# A minibinder against a ketosteroid isomerase-like protein

The starting design was an 80-residue minibinder that laid its third strand along a strand of its target, a ketosteroid isomerase-like protein from Enterovirga. Every structure and binding outcome described here came from computation rather than experiment.

Target: MVTKSEVEALLRAAYAARQRGDLDEVMGFFGEGAHFSVSGSAAASPVPTVASGSAAICEVLRRLVSAFEFKEATIVSLVVDGAEAAVHWHVHVRSLATGEEAETDILDMLRIEDGRIVSLRQFADTALINRLLGR

Starting design: RTRYRMTARRVLDQDGNPLVLAALTSEDGKNTIDLFYPPDIPLDMDRIAELAREILDDRLVDIIPDGIDDSPPVTYRPFQ

The two are predicted to dock like this:
């Protein structure tokens, strides 16, 4: 188990890499058997996804990075409690498919084990994401 | 290219809403991707595989249709 300060530093580095779209660096923060999900009502929008395993997460994140540019991203709040963390960040995104832009908030719920992300459940405005994709 | 076998079936979300699940599993079973579609989509492997290839980068992911599970819907529970 790492310290709270080490978890904060790890997460700030991971989110900086995500903002740059540096997929190789982002994947370095994930554990091999990690879980990733985008939550939401899949009946309302085809955005929600669930992936398990670092290779699967890489493929899903590759799609997200290739679909959206984060022109600005700011961590609004970062909370660490033991192995659990919550990251609220505010992003200015541009859809590479449509050129549409928006500002929105994303909340990530994470679990950290042995200095690696083993679980990340992402809560985002899936209706906005779907609109940005031209759907 | 990472090879995933894809099955499709009807499921329910935790609120009981029907969905179509495309479940992708790597050959060694260590990697999975679950994709969801509206319940009115036909349970047709060619169509669902086409939709999955639109979401994932087909230059890096090889999706192998492996069949339809037309059993009655079960509640989807991630990370079991």

Binder Thr32 and Asp34 paired backbone to backbone with target Ser52 and Val50. Binder Asn31 met the start of a target helix, whose Arg62 and Arg63 faced the end of the binder's helix and the following loop. Binder Leu19 and Phe36 touched the target loop around Ala42, while binder Phe79 lay across target His35, Ser37 and Val50.

Each mutant was made from, and compared with, the best design so far, called the template.

## The paired strands and their flanks

Asp34Glu/Asp57Asn ranked worse than the starting design. The longer Glu34 kept its backbone bond to target Val50, and loop residue Asn57 only grazed the target helix, much as aspartate had. Binder Pro78 lost its contact with target Val50, a possible cost that could not be assigned to either swap.

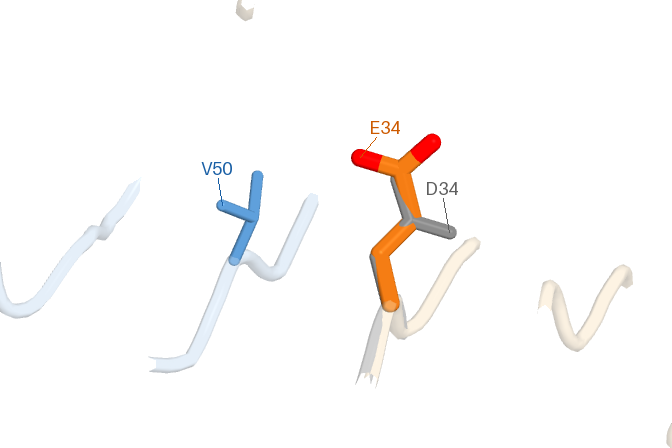
Asp34Glu beside target Val50, with the old side chain gray, the new one orange and the target blue. Only one of the repeated predictions is pictured each time, with dashes for its possible hydrogen bonds; only those that persist from model to model count as bonds in the text.

Asn31Asp/Thr32Ile/Phe36Tyr was predicted to destabilize the complex greatly. Residue 31 shifted its hydrogen bonds from the backbone of target Ala55 and Ala56 to that of Ser54 and Ala55, while Ile32 stayed paired. Tyr36 left target Ala42 for Pro48 and Val50, and binder Tyr76 lost target Val50. Rearranging both ends of the strand may have spoiled its fit.

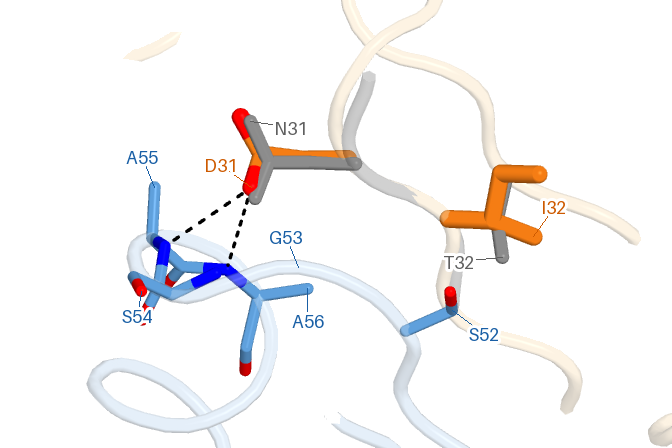
Asn31Asp/Thr32Ile with target Ser52 through Ala56.

For Leu19His/Asp57Glu, the predicted effect was negative. Leu19, on the second strand, had rested against target Ala42 and Ala43, whereas histidine only brushed Ala42. A polar ring probably suited those methyl groups less well. Binder residue 57 remained at the fringe of target Arg62.

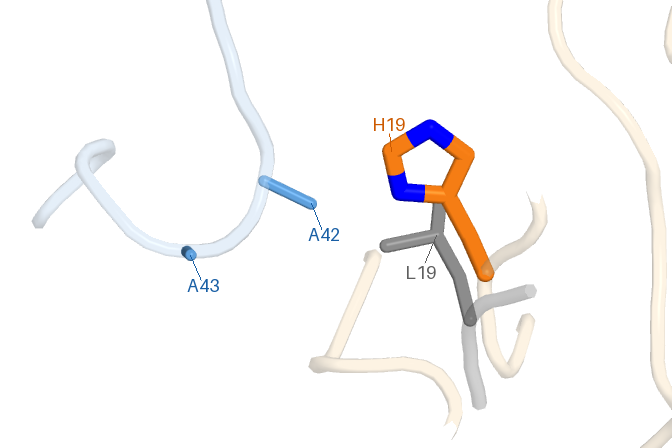
Leu19His with target Ala42 and Ala43.

## The target helix and the Ala42 loop

Glu50Ala/Leu60Glu was predicted to strengthen binding and became the template. Position 50, in the binder's helix, had no lasting target contact in either form. Glu60 kept leucine's contact with target Arg62 and added target Glu59, despite their like charges, while binder Asp57 settled against that arginine. An acid near arginine may have helped, but neither swap was tested alone.

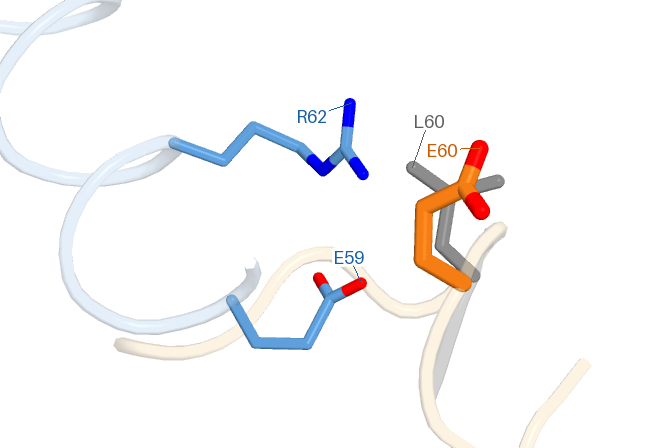
Leu60Glu with target Glu59 and Arg62.

Phe36Leu/Glu60Leu scored below the new template. Residue 36 moved from target Ala42 to Pro48, and the restored Leu60 touched only target Arg62. Binder Leu35 gained target Thr49, but binder Leu19 and Tyr76 lost target Ala43 and Val50, respectively. The cost could have come from either swap.

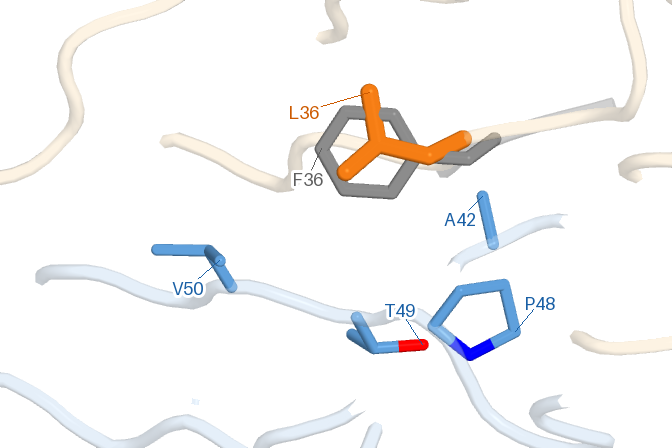
Phe36Leu with target Ala42, Pro48, Thr49 and Val50.

## The target strands around Val50

Leu19Val/Glu60Val/Phe79Thr ranked about level with the template and was not kept. Val19 preserved the contacts with both target alanines, and binder Val60 leaned on target Glu59 without a like charge. Thr79 let go of target His35, Ser37 and Val50, and neighboring Pro78 also disengaged. Gains and losses may have cancelled.

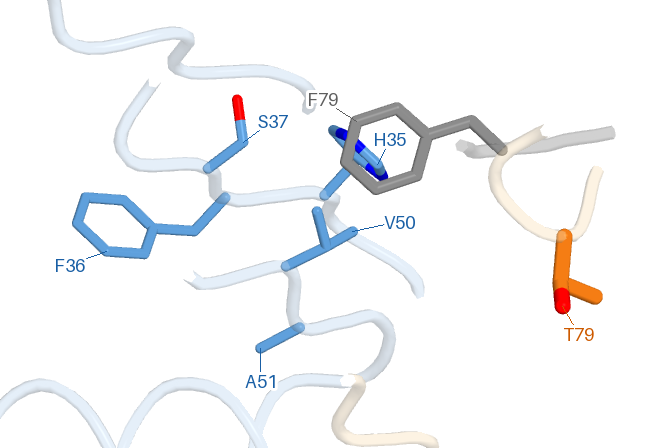
Phe79Thr with target residues including His35, Ser37 and Val50.

Phe79Ser alone was predicted to weaken binding. Serine made no persistent contact with the patch the ring had covered, and binder Pro78 again left target Val50. A broad hydrophobic side chain apparently held the binder's tail against these strands in a way that a small polar one could not.

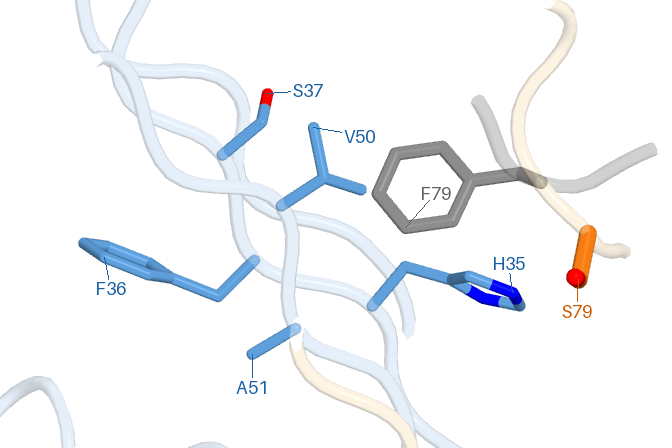
Phe79Ser with target residues including His35, Ser37 and Val50.

The predicted effect of Asp34Tyr/Ile55Glu was negative. Tyr34 stayed paired with target Val50 and also leaned against it, but lost a backbone hydrogen bond to target Thr49. Glu55, in the binder's helix, kept its backbone bond to target Arg63 and reached target Pro48, perhaps an unfavorably nonpolar neighbor for a charge.

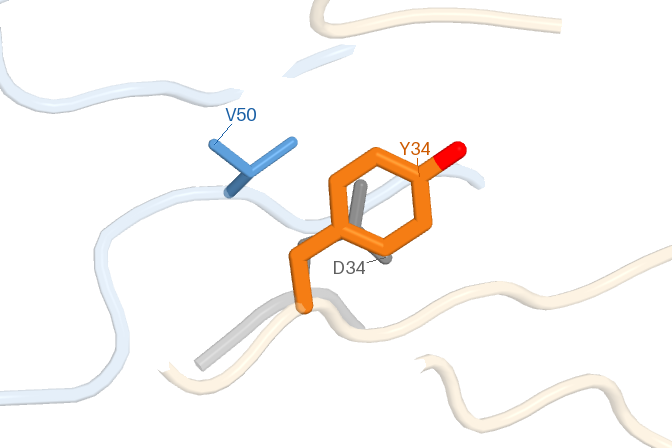
Asp34Tyr beside target Val50.

Thr32Ser scored above the template and was carried forward. The backbone bond to target Ser52 persisted, while binder Ile33, Asp34 and Leu35 gained contacts with target Glu59, Val50 and Pro48, respectively. Binder Glu60 drew away from target Glu59, and binder Asp57 from target Arg62. Removing threonine's methyl group may have let the strand settle more closely.

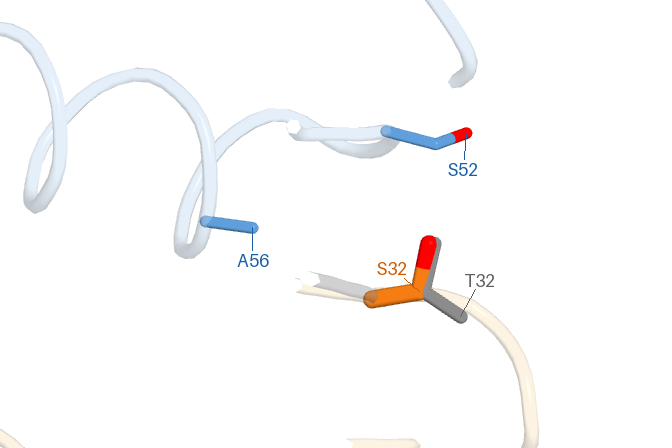
Thr32Ser with target Ser52 and Ala56.

## The strand's far end and the binder loops

Phe36Met/Glu60Asn was predicted to destabilize the complex. Methionine kept target Ala42 but exchanged Ser41 for Thr49, and Asn60 left target Arg62 to hydrogen-bond with Glu59. Contacts along the paired strands were both gained and lost, leaving no clear explanation.

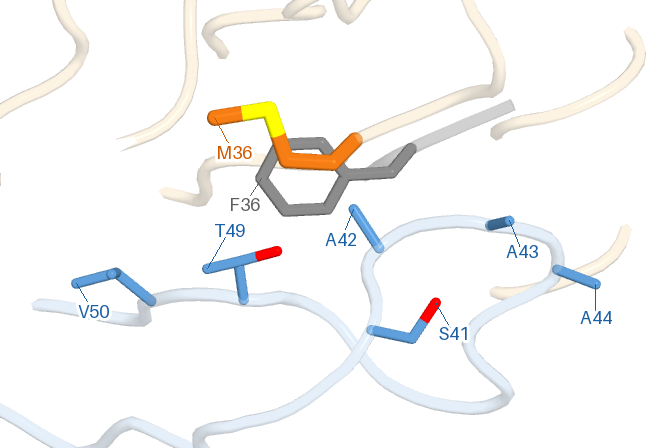
Phe36Met with target Ser41 through Ala44, Thr49 and Val50.

Asp66Val left predicted binding essentially unchanged, and the template stayed. Neither side chain at this loop position engaged the target steadily, which probably explained the indifference.

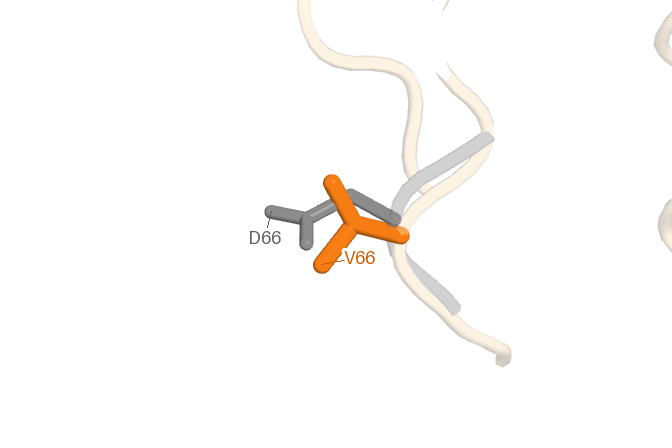
Asp66Val, with no target residue near enough to draw.

Leu12Phe/Phe36Leu/Arg59Phe was predicted to stabilize the complex and became the template. The pose shifted. Binder Arg59 had made no steady contact, but Phe59 nestled among target Pro48, Glu59, Val60 and Arg63, whose nonpolar portions could accommodate a ring. Where Phe36 had rested on target Ser41 and Ala42, Leu36 used its backbone to hydrogen-bond with both and with Thr49. Binder Leu19 left the target alanines, and residue 12, on the first strand, stayed out of the interface. Since Phe36Leu had also appeared in a poorer mutant, Phe59 was a plausible contributor, though no mutant isolated it.

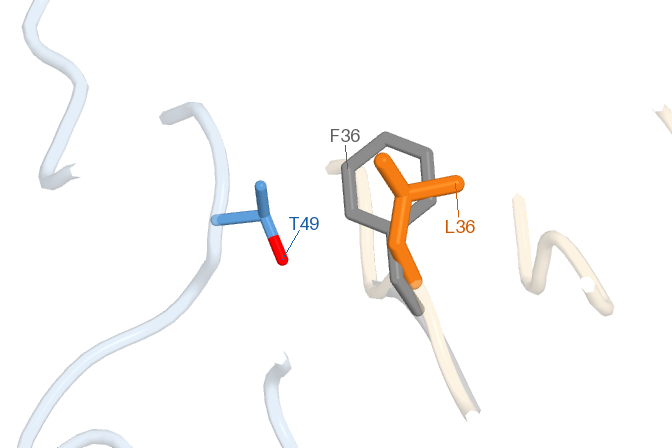
Phe36Leu beside target Thr49, with the old binder laid onto the new pose.

## Around target Pro48 and Arg63

Ile55Ala/Asp58Ile ranked far worse than this template. Ile55 had contacted target Ala42, Val47 and Arg63, whereas alanine merely skimmed Pro46. Ile58 still touched target Arg63 but could not replace aspartate's salt bridge, and binder Asp57 lost its bridge to the same arginine. Hydrophobic fit and charge pairing probably both suffered.

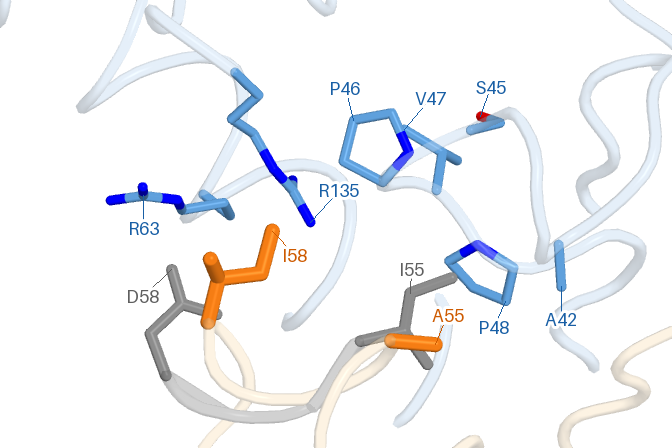
Ile55Ala/Asp58Ile with target residues including Ala42, Pro46, Val47 and Arg63.

Asp34Asn/Leu35Pro/Asp57Tyr was predicted to weaken binding sharply. Asn34 stayed paired with target Val50 but not Thr49, and Pro35 gave up leucine's contacts with target Ala42 and Pro48. Proline fits strands poorly, which may explain why binder Leu36 lost its backbone bonds to the target. Tyr57 also forfeited salt bridges with target Arg63 and Arg135.

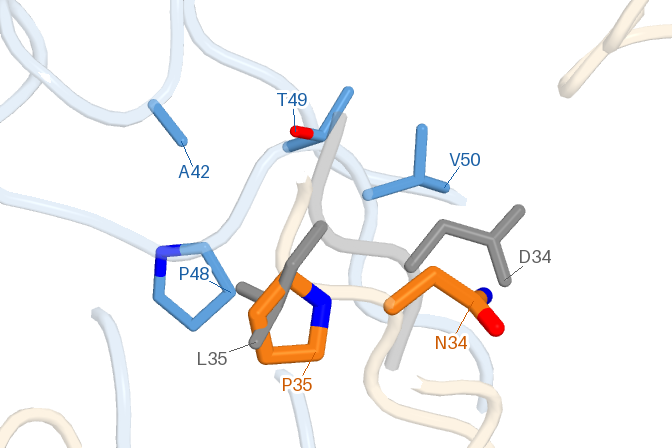
Asp34Asn/Leu35Pro with target Ala42, Pro48, Thr49 and Val50.

## The binder's helix end and tail

Leu56Asp/Phe79Ser scored far below the template. In a shifted pose, residue 56 moved from target Pro48 to Ser66, and Ser79 scarcely reached target His35 and Val50. The third strand lost contacts too. Making both hydrophobic positions polar may have unseated the binder.

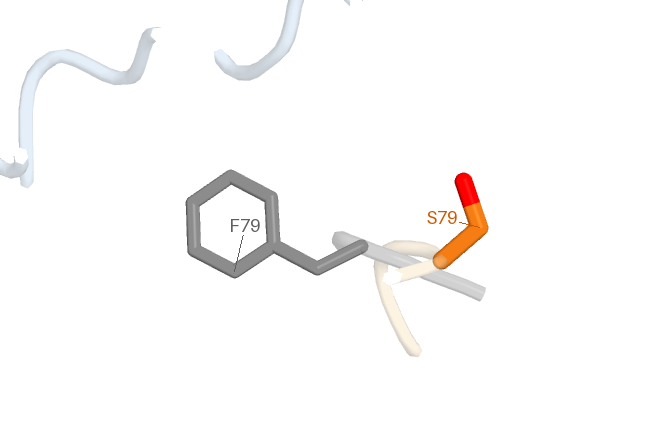
Phe79Ser, with the old binder laid onto the new pose and no target residue near enough to draw.

For Phe79Lys, the predicted effect was strongly negative. Of the patch the ring had covered, lysine only grazed target His35. The pose shifted, binder Ile33, Leu35 and Leu36 lost contacts, and binder Asp57 and Glu60 approached the like charge of target Glu59. The ring therefore seemed to help position the whole binder.

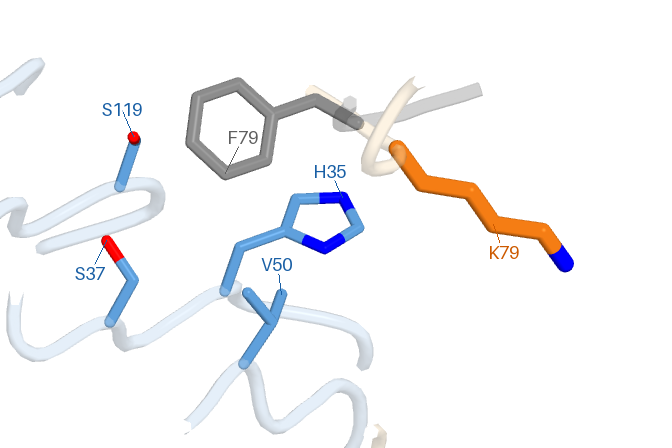
Phe79Lys with target His35, Ser37, Val50 and Ser119.

## The interface as a whole

The best design carried Leu12Phe/Thr32Ser/Phe36Leu/Glu50Ala/Arg59Phe/Leu60Glu. It ranked far better than the start, and its interface was predicted with confidence.

Final design: RTRYRMTARRVFDQDGNPLVLAALTSEDGKNSIDLLYPPDIPLDMDRIAALAREILDDFEVDIIPDGIDDSPPVTYRPFQ

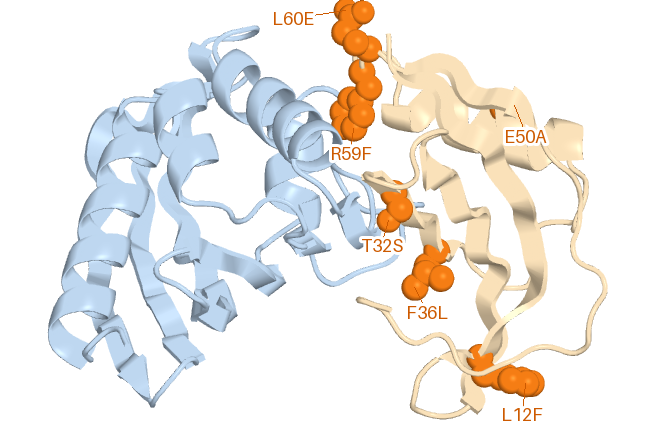
The final complex, with the target pale blue, the binder pale orange and side chains that differ from the start as orange spheres.

The predictions favored a binder strand paired with target Thr49, Val50 and Ser52, with Asn31 at the start of the target helix, a small serine at position 32 and the backbone of residue 36 bonded to the Ala42 loop. They favored phenylalanine at binder position 79, over target His35, Ser37 and Val50. On the evidence of combined swaps, they also favored hydrophobic binder residues at 35, 55, 56 and 59 around target Ala42, Val47 and Pro48, and acids at 57 and 58 facing target Arg63.

The predictions argued against serine or lysine at binder position 79 and, less directly, against proline in the paired strand, charges at 55 or 56, and removal of the acids that met the target's arginines.